Researcher: A tryptophan on one of the target's strands stands out at this site, with a large ring for a binder to lean against. The target is a DUF5655 domain-containing protein from Eubacteriales, possibly just one domain of it.

Target sequence: MMDTNGEIEQYLDKYSDEIREMFMEIRKTVVEAGLDRVEERMWAKLPSYYVNERFVRVIPFKDHINIEASTLVKFANDLTQYKITPKGMLQIYTSQQIPKEILALVFKETFFG

Starting minibinder: QNLFELNGGYDPQMLEERLEYLRKRYPDFFKELGFDKGFSSAKYKASSSQIKEFREILKEYGFEDDLIEIVVKRLFQ

Predicted starting complex, target first:
Amino acid sequence: MMDTNGEIEQYLDKYSDEIREMFMEIRKTVVEAGLDRVEERMWAKLPSYYVNERFVRVIPFKDHINIEASTLVKFANDLTQYKITPKGMLQIYTSQQIPKEILALVFKETFFG
Amino acid sequence: QNLFELNGGYDPQMLEERLEYLRKRYPDFFKELGFDKGFSSAKYKASSSQIKEFREILKEYGFEDDLIEIVVKRLFQ
């Protein structure tokens, strides 16, 4: 049986090194925001992070990563450099820096707010 | 009955889980499409703009383009 770290690493094998690095930085931010309470799961083959029933989803693509978190819209004024789709998905492209400080606030609010 | 069992080698459980989640996540939109009680074998009528929005939602959740078109054909054509 492969543990969760190995499953995520295999899932990421099809993505560029650049996307894998971005994913791992976002993952670290999610786990830290959840204060050791985070359960990592491949929900419907999508990387997902749970504290009880609350979750964050982190979905890599070829040139960007989509982040689903229910409270993203509360922080839209702090994320004006990034696209939030009409359906509430935050998109971070490889040409952009990861807004780790704002994401930490979003993730904490999603998990505990 | 598994409406989304596909002969293309796609994972029907993954597909069903994602679609059921989306139906509950965007309930007003999916109700407009006629999916408020789930998906069925009956073909549903939707405008071109509604189908475009449906494709965009699927793409945002990591569906590959060929899978998106299979789902659209099953549900709307």
């Amino acid at each position: 049986m492969m543990d969760t770290n190995g499953e995520i690493e295999q899932y990421l094998d099809k993505y560029s090194d650049e996307i894998r690095e971005m994913f791992m930085e976002i993952r670290k931010t999610v786990v830290e925001a959840g204060l050791d309470r985070v359960e990592e799961r491949m929900w419907a083959k999508l990387p997902s992070y749970y504290v009880n029933e609350r979750f964050v989803r982190v979905i890599p693509f070829k040139d960007h990563i989509n982040i689903e978190a229910s409270t993203l819209v509360k922080f839209a004024n702090d994320l004006t450099q990034y696209k939030i789709t009409p359906k509430g998905m935050l998109q971070i492209y490889t040409s952009q820096q990861i807004p780790k400080e704002i994401l930490a606030l979003v993730f904490k609010e999603t998990f505990f707010g | 009955q598994n409406l989304f069992e596909l002969n293309g080698g796609y994972d029907p459980q993954m597909l069903e889980e994602r679609l059921e989640y989306l139906r509950k996540r965007y309930p007003d939109f999916f109700k407009e499409l006629g999916f408020d009680k789930g998906f069925s074998s009956a073909k549903y009528k939707a405008s071109s703009s509604q189908i475009k929005e449906f494709r965009e939602i699927l793409k945002e959740y990591g569906f590959e383009d060929d899978l998106i078109e299979i789902v659209v054909k099953r549900l709307f054509q």

How do the two meet?

Modeller: Binder helix 1 lies against that tryptophan, W43, and the target's A44, K45 and L46, reaching across to E68. Helix 3 meets the target's N66, E68, T85, K87 and M89. All structures and changes in binding here are predictions, not measurements. Each trial is compared with the template, the best design so far.

Researcher: What does E60Y do in binder helix 3?

Modeller: Predicted affinity falls. Tyrosine still rests against target T85 and M89, and the backbone still bonds to N66, but glutamate's hydrogen bond to T85 disappears. That edge of the site may suit a flexible polar side chain better than a ring.

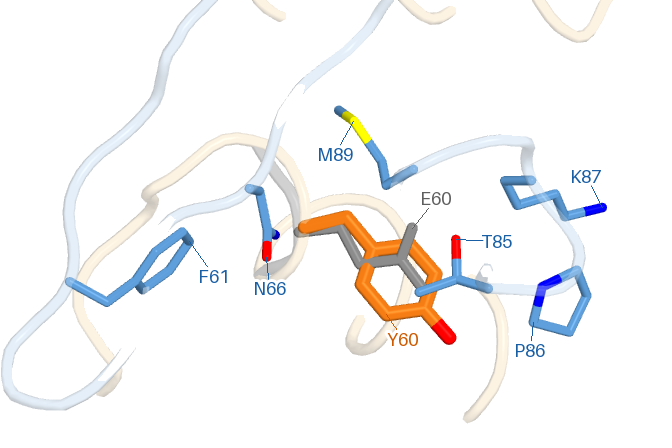
E60Y beside target N66, T85, K87 and M89, with the old side chain gray, the new one orange and target residues blue. Only one of the repeated predictions is pictured each time, with dashes for its possible hydrogen bonds; some don't hold up in repeat predictions, and the text doesn't count them.

Researcher: And D11S+R18Q+E53N+E60L?

Modeller: It comes out far behind in the prediction. The binder loses D11's salt bridge to target K45 and E53's to K87. Q18 keeps the hydrogen bond to the target's A44 backbone but leaves W43 and L46, and L60 cannot hydrogen-bond to T85. Any of these could contribute.

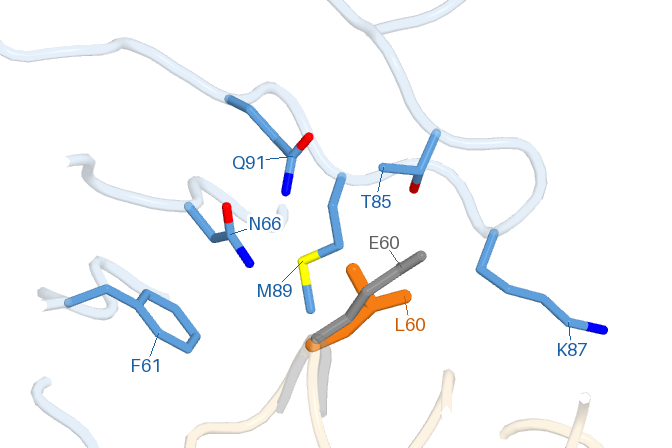
E60L with target N66, T85, K87 and M89.

Researcher: How about E5D+M14E+D36P+Y44V?

Modeller: Computed binding goes down. Only position 14, in helix 1, touches the target, and glutamate lies against A44 and K45 as methionine does. However, binder D11 lets go of K45, and R18 slips off W43. The new acid might compete with D11, though the three loop mutations cannot be excluded.

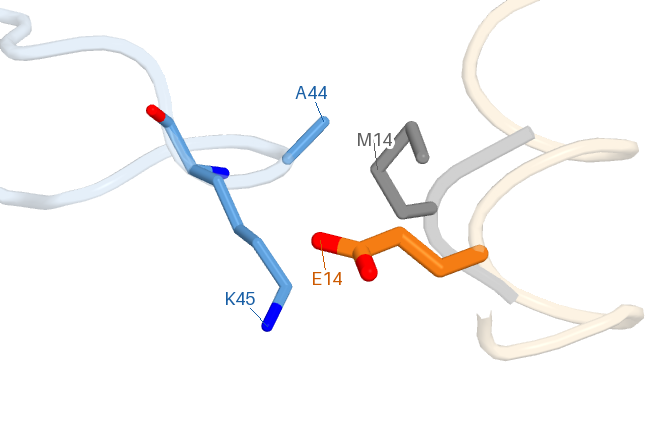
M14E with target A44 and K45.

Researcher: What about K52E+I57L in helix 3, together with I70K in helix 4?

Modeller: The set is predicted to strengthen binding and becomes the template. L57, like isoleucine, lies against target K87, which gains contact with binder F29 and keeps its salt bridge to E53, though with less packing there. Lysine's long carbon stem can suit hydrophobic neighbours. Positions 52 and 70 make no lasting target contact, but the credit cannot be divided.

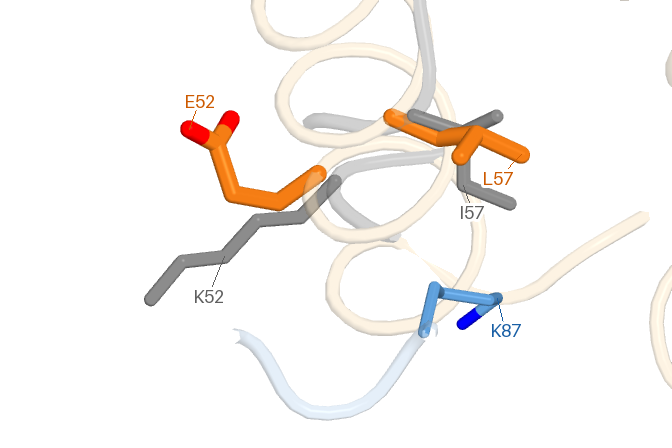
I57L and K52E with target K87.

Researcher: What follows from E17S+R18N+Y21M+E60Q?

Modeller: Predicted affinity falls sharply. In the template, binder E17, R18 and Y21 all meet target W43. S17 loses the target, N18 touches only A44, and M21 stays on W43 but gives up F55 and the hydrogen bond to E68. Binder Y26 also leaves K87. Q60 retains glutamate's hydrogen bonds, so helix 1 is the likelier source.

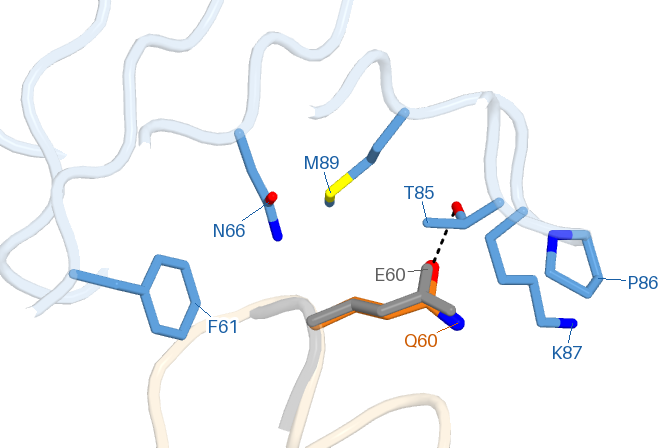
E60Q with target N66, T85, K87 and M89.

Researcher: And G62A alone, in the loop after helix 3?

Modeller: Computed binding is essentially unchanged, so the template stays. Glycine only grazes target I59 and F61, while alanine's methyl settles against F61. The added contact brings no clear gain.

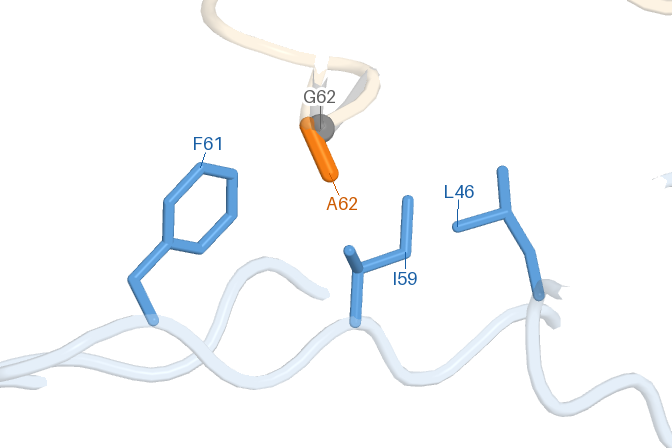
G62A with target L46, I59 and F61.

Researcher: How does R18K+F29V+E60D fare?

Modeller: It is predicted to weaken binding greatly. K18 still reaches target A44 and L46, but loses W43 and the backbone hydrogen bond, so positive charge alone does not seem to replace arginine's flat, hydrogen-bonding tip. The smaller V29 only brushes target K87. D60 preserves glutamate's contacts, which points toward the other two mutations without separating them.

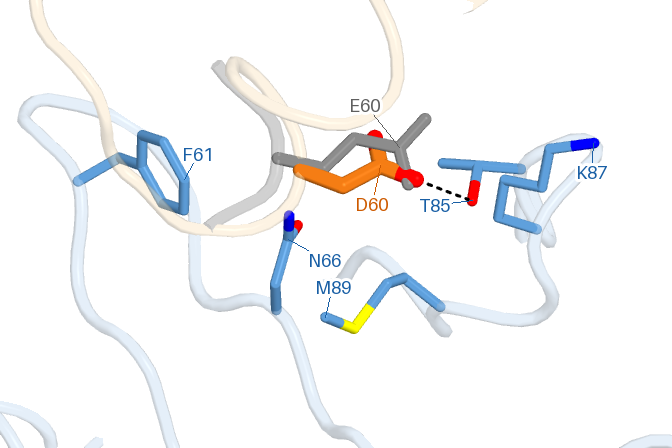
E60D with target N66, T85, K87 and M89.

Researcher: What happens with M14L+R18K+K59R+Y61A?

Modeller: Computed binding goes down steeply, and the binder can no longer be placed reliably, so the new contacts are unknown. The set alters M14 and R18, both against target A44, and removes the Y61 ring that meets target M89 and hydrogen-bonds to E68. Disturbing both helices may be too much.

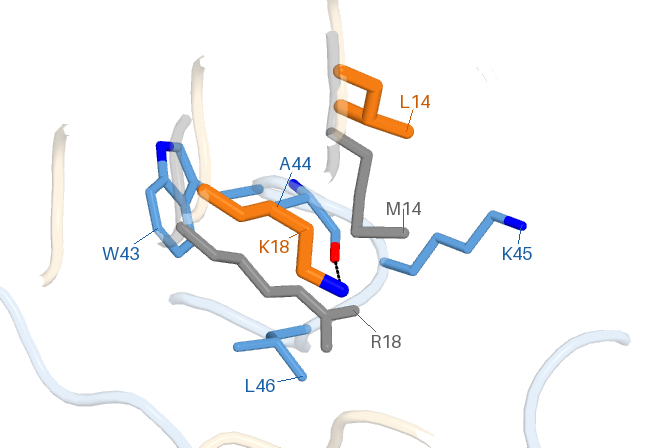
R18K and M14L with target W43, A44, K45 and L46.

Researcher: And M14W+R18Q+L57D+K59Y?

Modeller: This comes out far behind in the prediction, also without a trustworthy placement. Besides replacing R18, it puts a bulky ring where methionine meets target A44 and K45, and a short acid where leucine meets K87. Binder K59 only grazes target F61 in the template. No single cause can be identified.

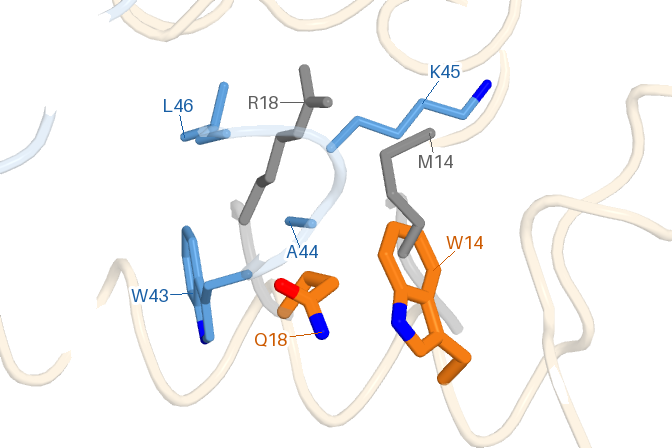
R18Q and M14W with target W43, A44, K45 and L46.

Researcher: What does L6F+R25K+Y44V+G62A give?

Modeller: Predicted affinity rises, and all four enter the template. K25, in helix 1, keeps arginine's salt bridge to target E68, and A62 rests against target F61. Binder loop positions 6 and 44 stay clear of the target. G62A makes no clear difference alone, so the others probably contribute, but the contacts do not show how.

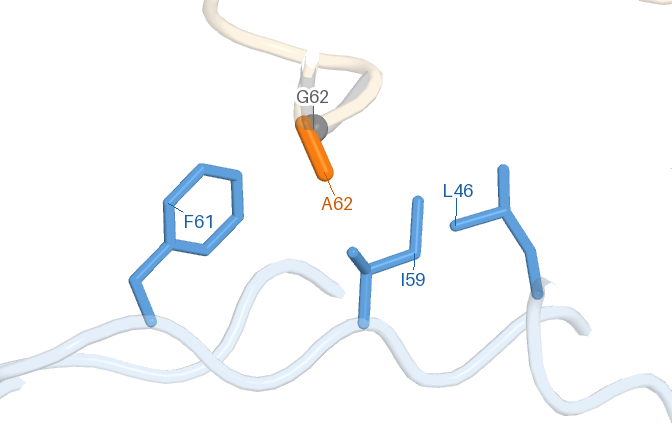
G62A with target L46, I59 and F61.

Researcher: And E5D by itself?

Modeller: Predicted affinity holds level, and the template keeps E5. Neither acid engages the target from this loop. That makes E5D an unlikely cause of the earlier loss alongside M14E.

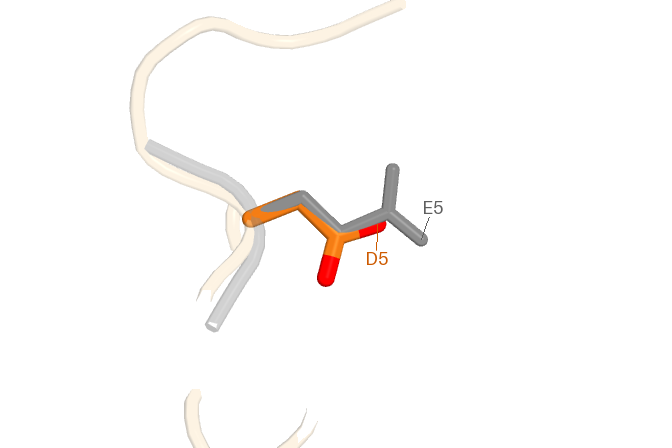
E5D, with no target residue near enough to draw.

Researcher: What about E17A+K25D+F29Q?

Modeller: The combination is predicted to weaken binding severely. A17 loses the hydrogen bond to target W43 and hardly reaches it or A44. D25 puts a negative charge beside target E68, plausibly turning attraction into repulsion. Q29 hydrogen-bonds to target K87, but that lysine loses its bonds with binder Y26 and E53.

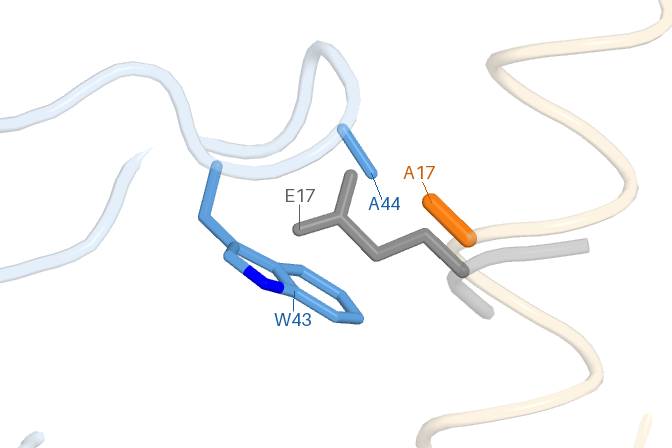
E17A with target W43 and A44.

Researcher: And L57F in helix 3?

Modeller: Computed binding goes down a long way. Phenylalanine still touches target K87, but binder F29 no longer does. The larger, rigid ring probably crowds the space around the lysine. Since this is a lone mutation, the loss belongs to position 57.

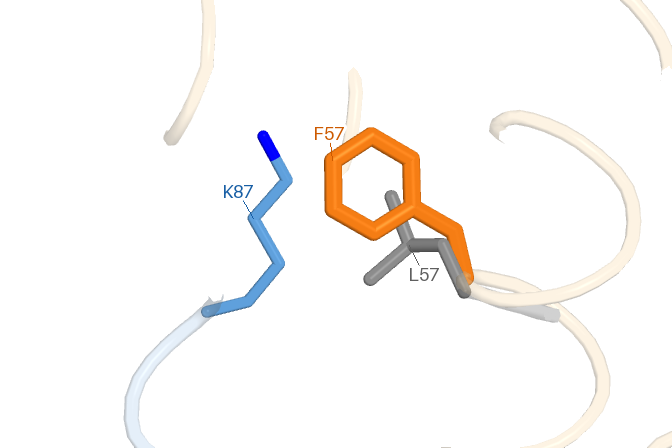
L57F with target K87.

Researcher: What does D66E do in helix 4?

Modeller: It comes out about even in the prediction and is not carried forward. The charge is conserved, and neither side chain has a lasting hold on the target.

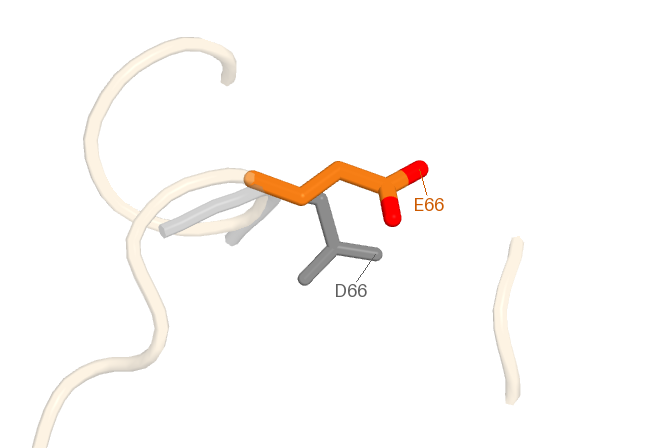
D66E, with no target residue near enough to draw.

Researcher: How about D11W+Y21Q+K25Y+F29I?

Modeller: Predicted affinity falls heavily. W11 abandons target K45, and I29 scarcely reaches K87. Y25 takes over Y21's contacts with target W43 and F55 and its hydrogen bond to E68, while Q21 moves toward A44. Binder R18 leaves W43 and L46. Helix 1 appears to slide by a turn, and having a tyrosine in the old spot does not make up for the other changes.

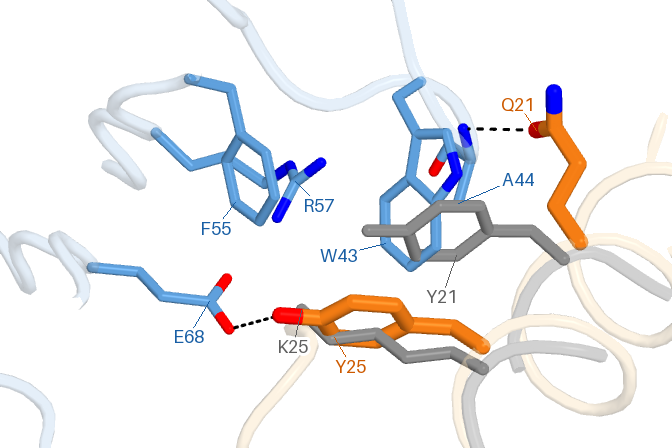
Y21Q and K25Y with target W43, A44, F55, R57 and E68, the old binder overlaid on the new pose.

Researcher: And E17L in helix 1?

Modeller: Computed binding hardly moves, so E17 stays. Leucine keeps contact with target A44 but loses W43, hydrogen bond included. That bond therefore looks dispensable, and its loss is unlikely to explain the earlier sets containing E17S or E17A.

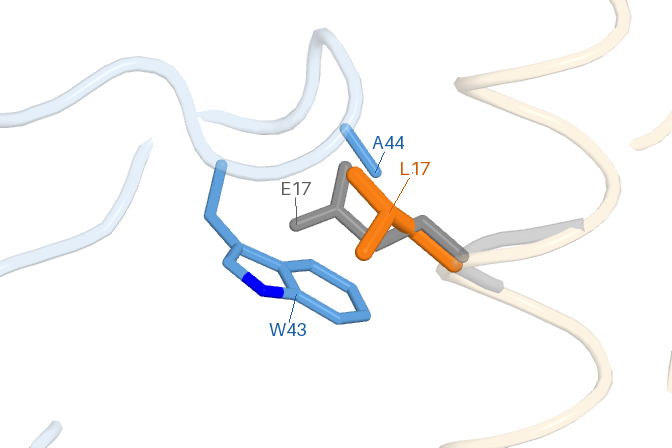
E17L with target W43 and A44.

Researcher: What about L15T, in the same helix?

Modeller: It comes out ahead in the prediction and joins the template. Neither leucine nor threonine makes a lasting target contact, so the interface offers no explanation. An effect on how helix 1 sits within the binder is possible.

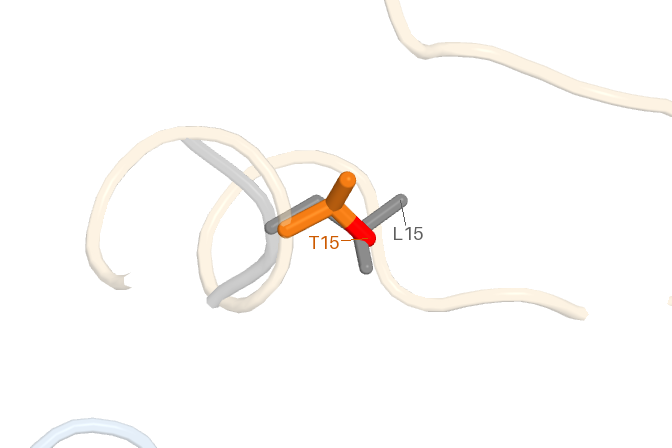
L15T, with no target residue near enough to draw.

Researcher: What happens with R18V+Y61E+A62G?

Modeller: It is predicted to weaken binding by a wide margin. V18 touches target W43 but loses A44 and L46. E61 gives up target M89 and replaces a hydrogen bond to E68 with a likely repulsion. G62 only skims the target, and binder D11 loses its salt bridge to K45. Since alanine and glycine perform alike earlier, positions 18 and 61 are the stronger suspects.

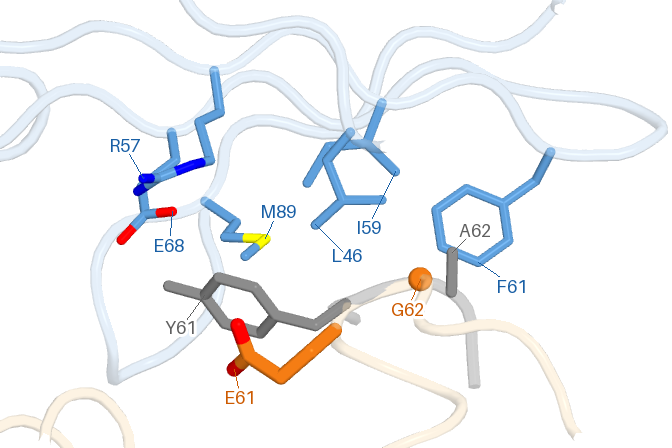
Y61E and A62G with target L46, R57, I59, F61, E68 and M89.

Researcher: And Y26D, in the loop after helix 1?

Modeller: Predicted affinity stays about the same, and the template keeps Y26. Tyrosine leans on target K87 and hydrogen-bonds to its backbone, whereas aspartate forms a salt bridge with it. Binder K25 meanwhile loses its bridge to target E68. The gain and losses may roughly cancel.

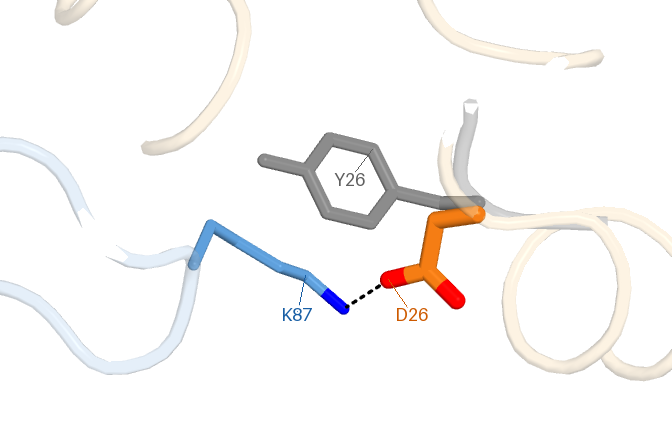
Y26D with target K87.

Researcher: Which design is best overall?

Modeller: The one carrying L6F+L15T+R25K+Y44V+K52E+I57L+G62A+I70K. It comes out far ahead of the start in the prediction, with a confidently modelled interface.

Final sequence: QNLFEFNGGYDPQMTEERLEYLRKKYPDFFKELGFDKGFSSAKVKASSSQIEEFRELLKEYAFEDDLIEKVVKRLFQ

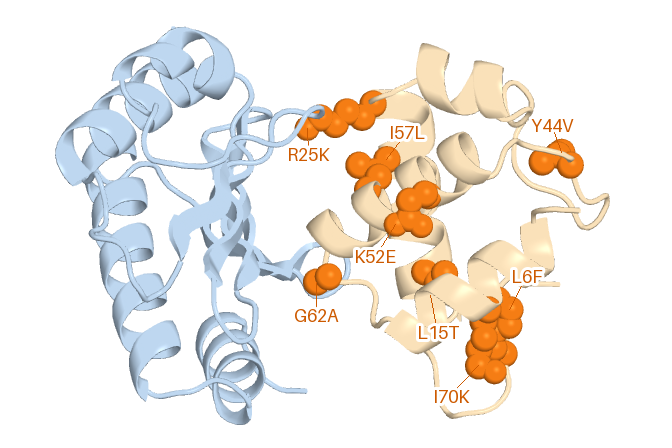
The final complex, target pale blue and binder pale orange, with side chains that differ from the start as orange spheres.

Researcher: What does this target want from a binder?

Modeller: Around target W43, the predictions favor binder R18, which spans W43, A44 and L46 and bonds to the backbone. They also favor Y21, whose ring meets W43 and F55 and whose hydroxyl finally reaches both R57 and E68. Flexible M14 and acidic D11 attend to target K45.

Target E68 suits hydrogen-bond donors, Y21 and Y61, with lysine or arginine at binder position 25. These preferences all rest on combined mutations, so their individual weights are uncertain.

Target K87 suits F29 and L57 as hydrophobic neighbours, with E53 for its charge. Binder position 26 accepts tyrosine or aspartate, and 17 accepts glutamate or leucine. Glutamate remains the favored choice at 60, beside target T85 and M89, and threonine is favored over leucine at 15 despite making no lasting contact.

The predictions argue against phenylalanine at 57 and tyrosine at 60, each tested alone. Less directly, they argue against replacing R18, removing the rings at 21, 29 or 61, and placing acids at 25 or 61 beside target E68.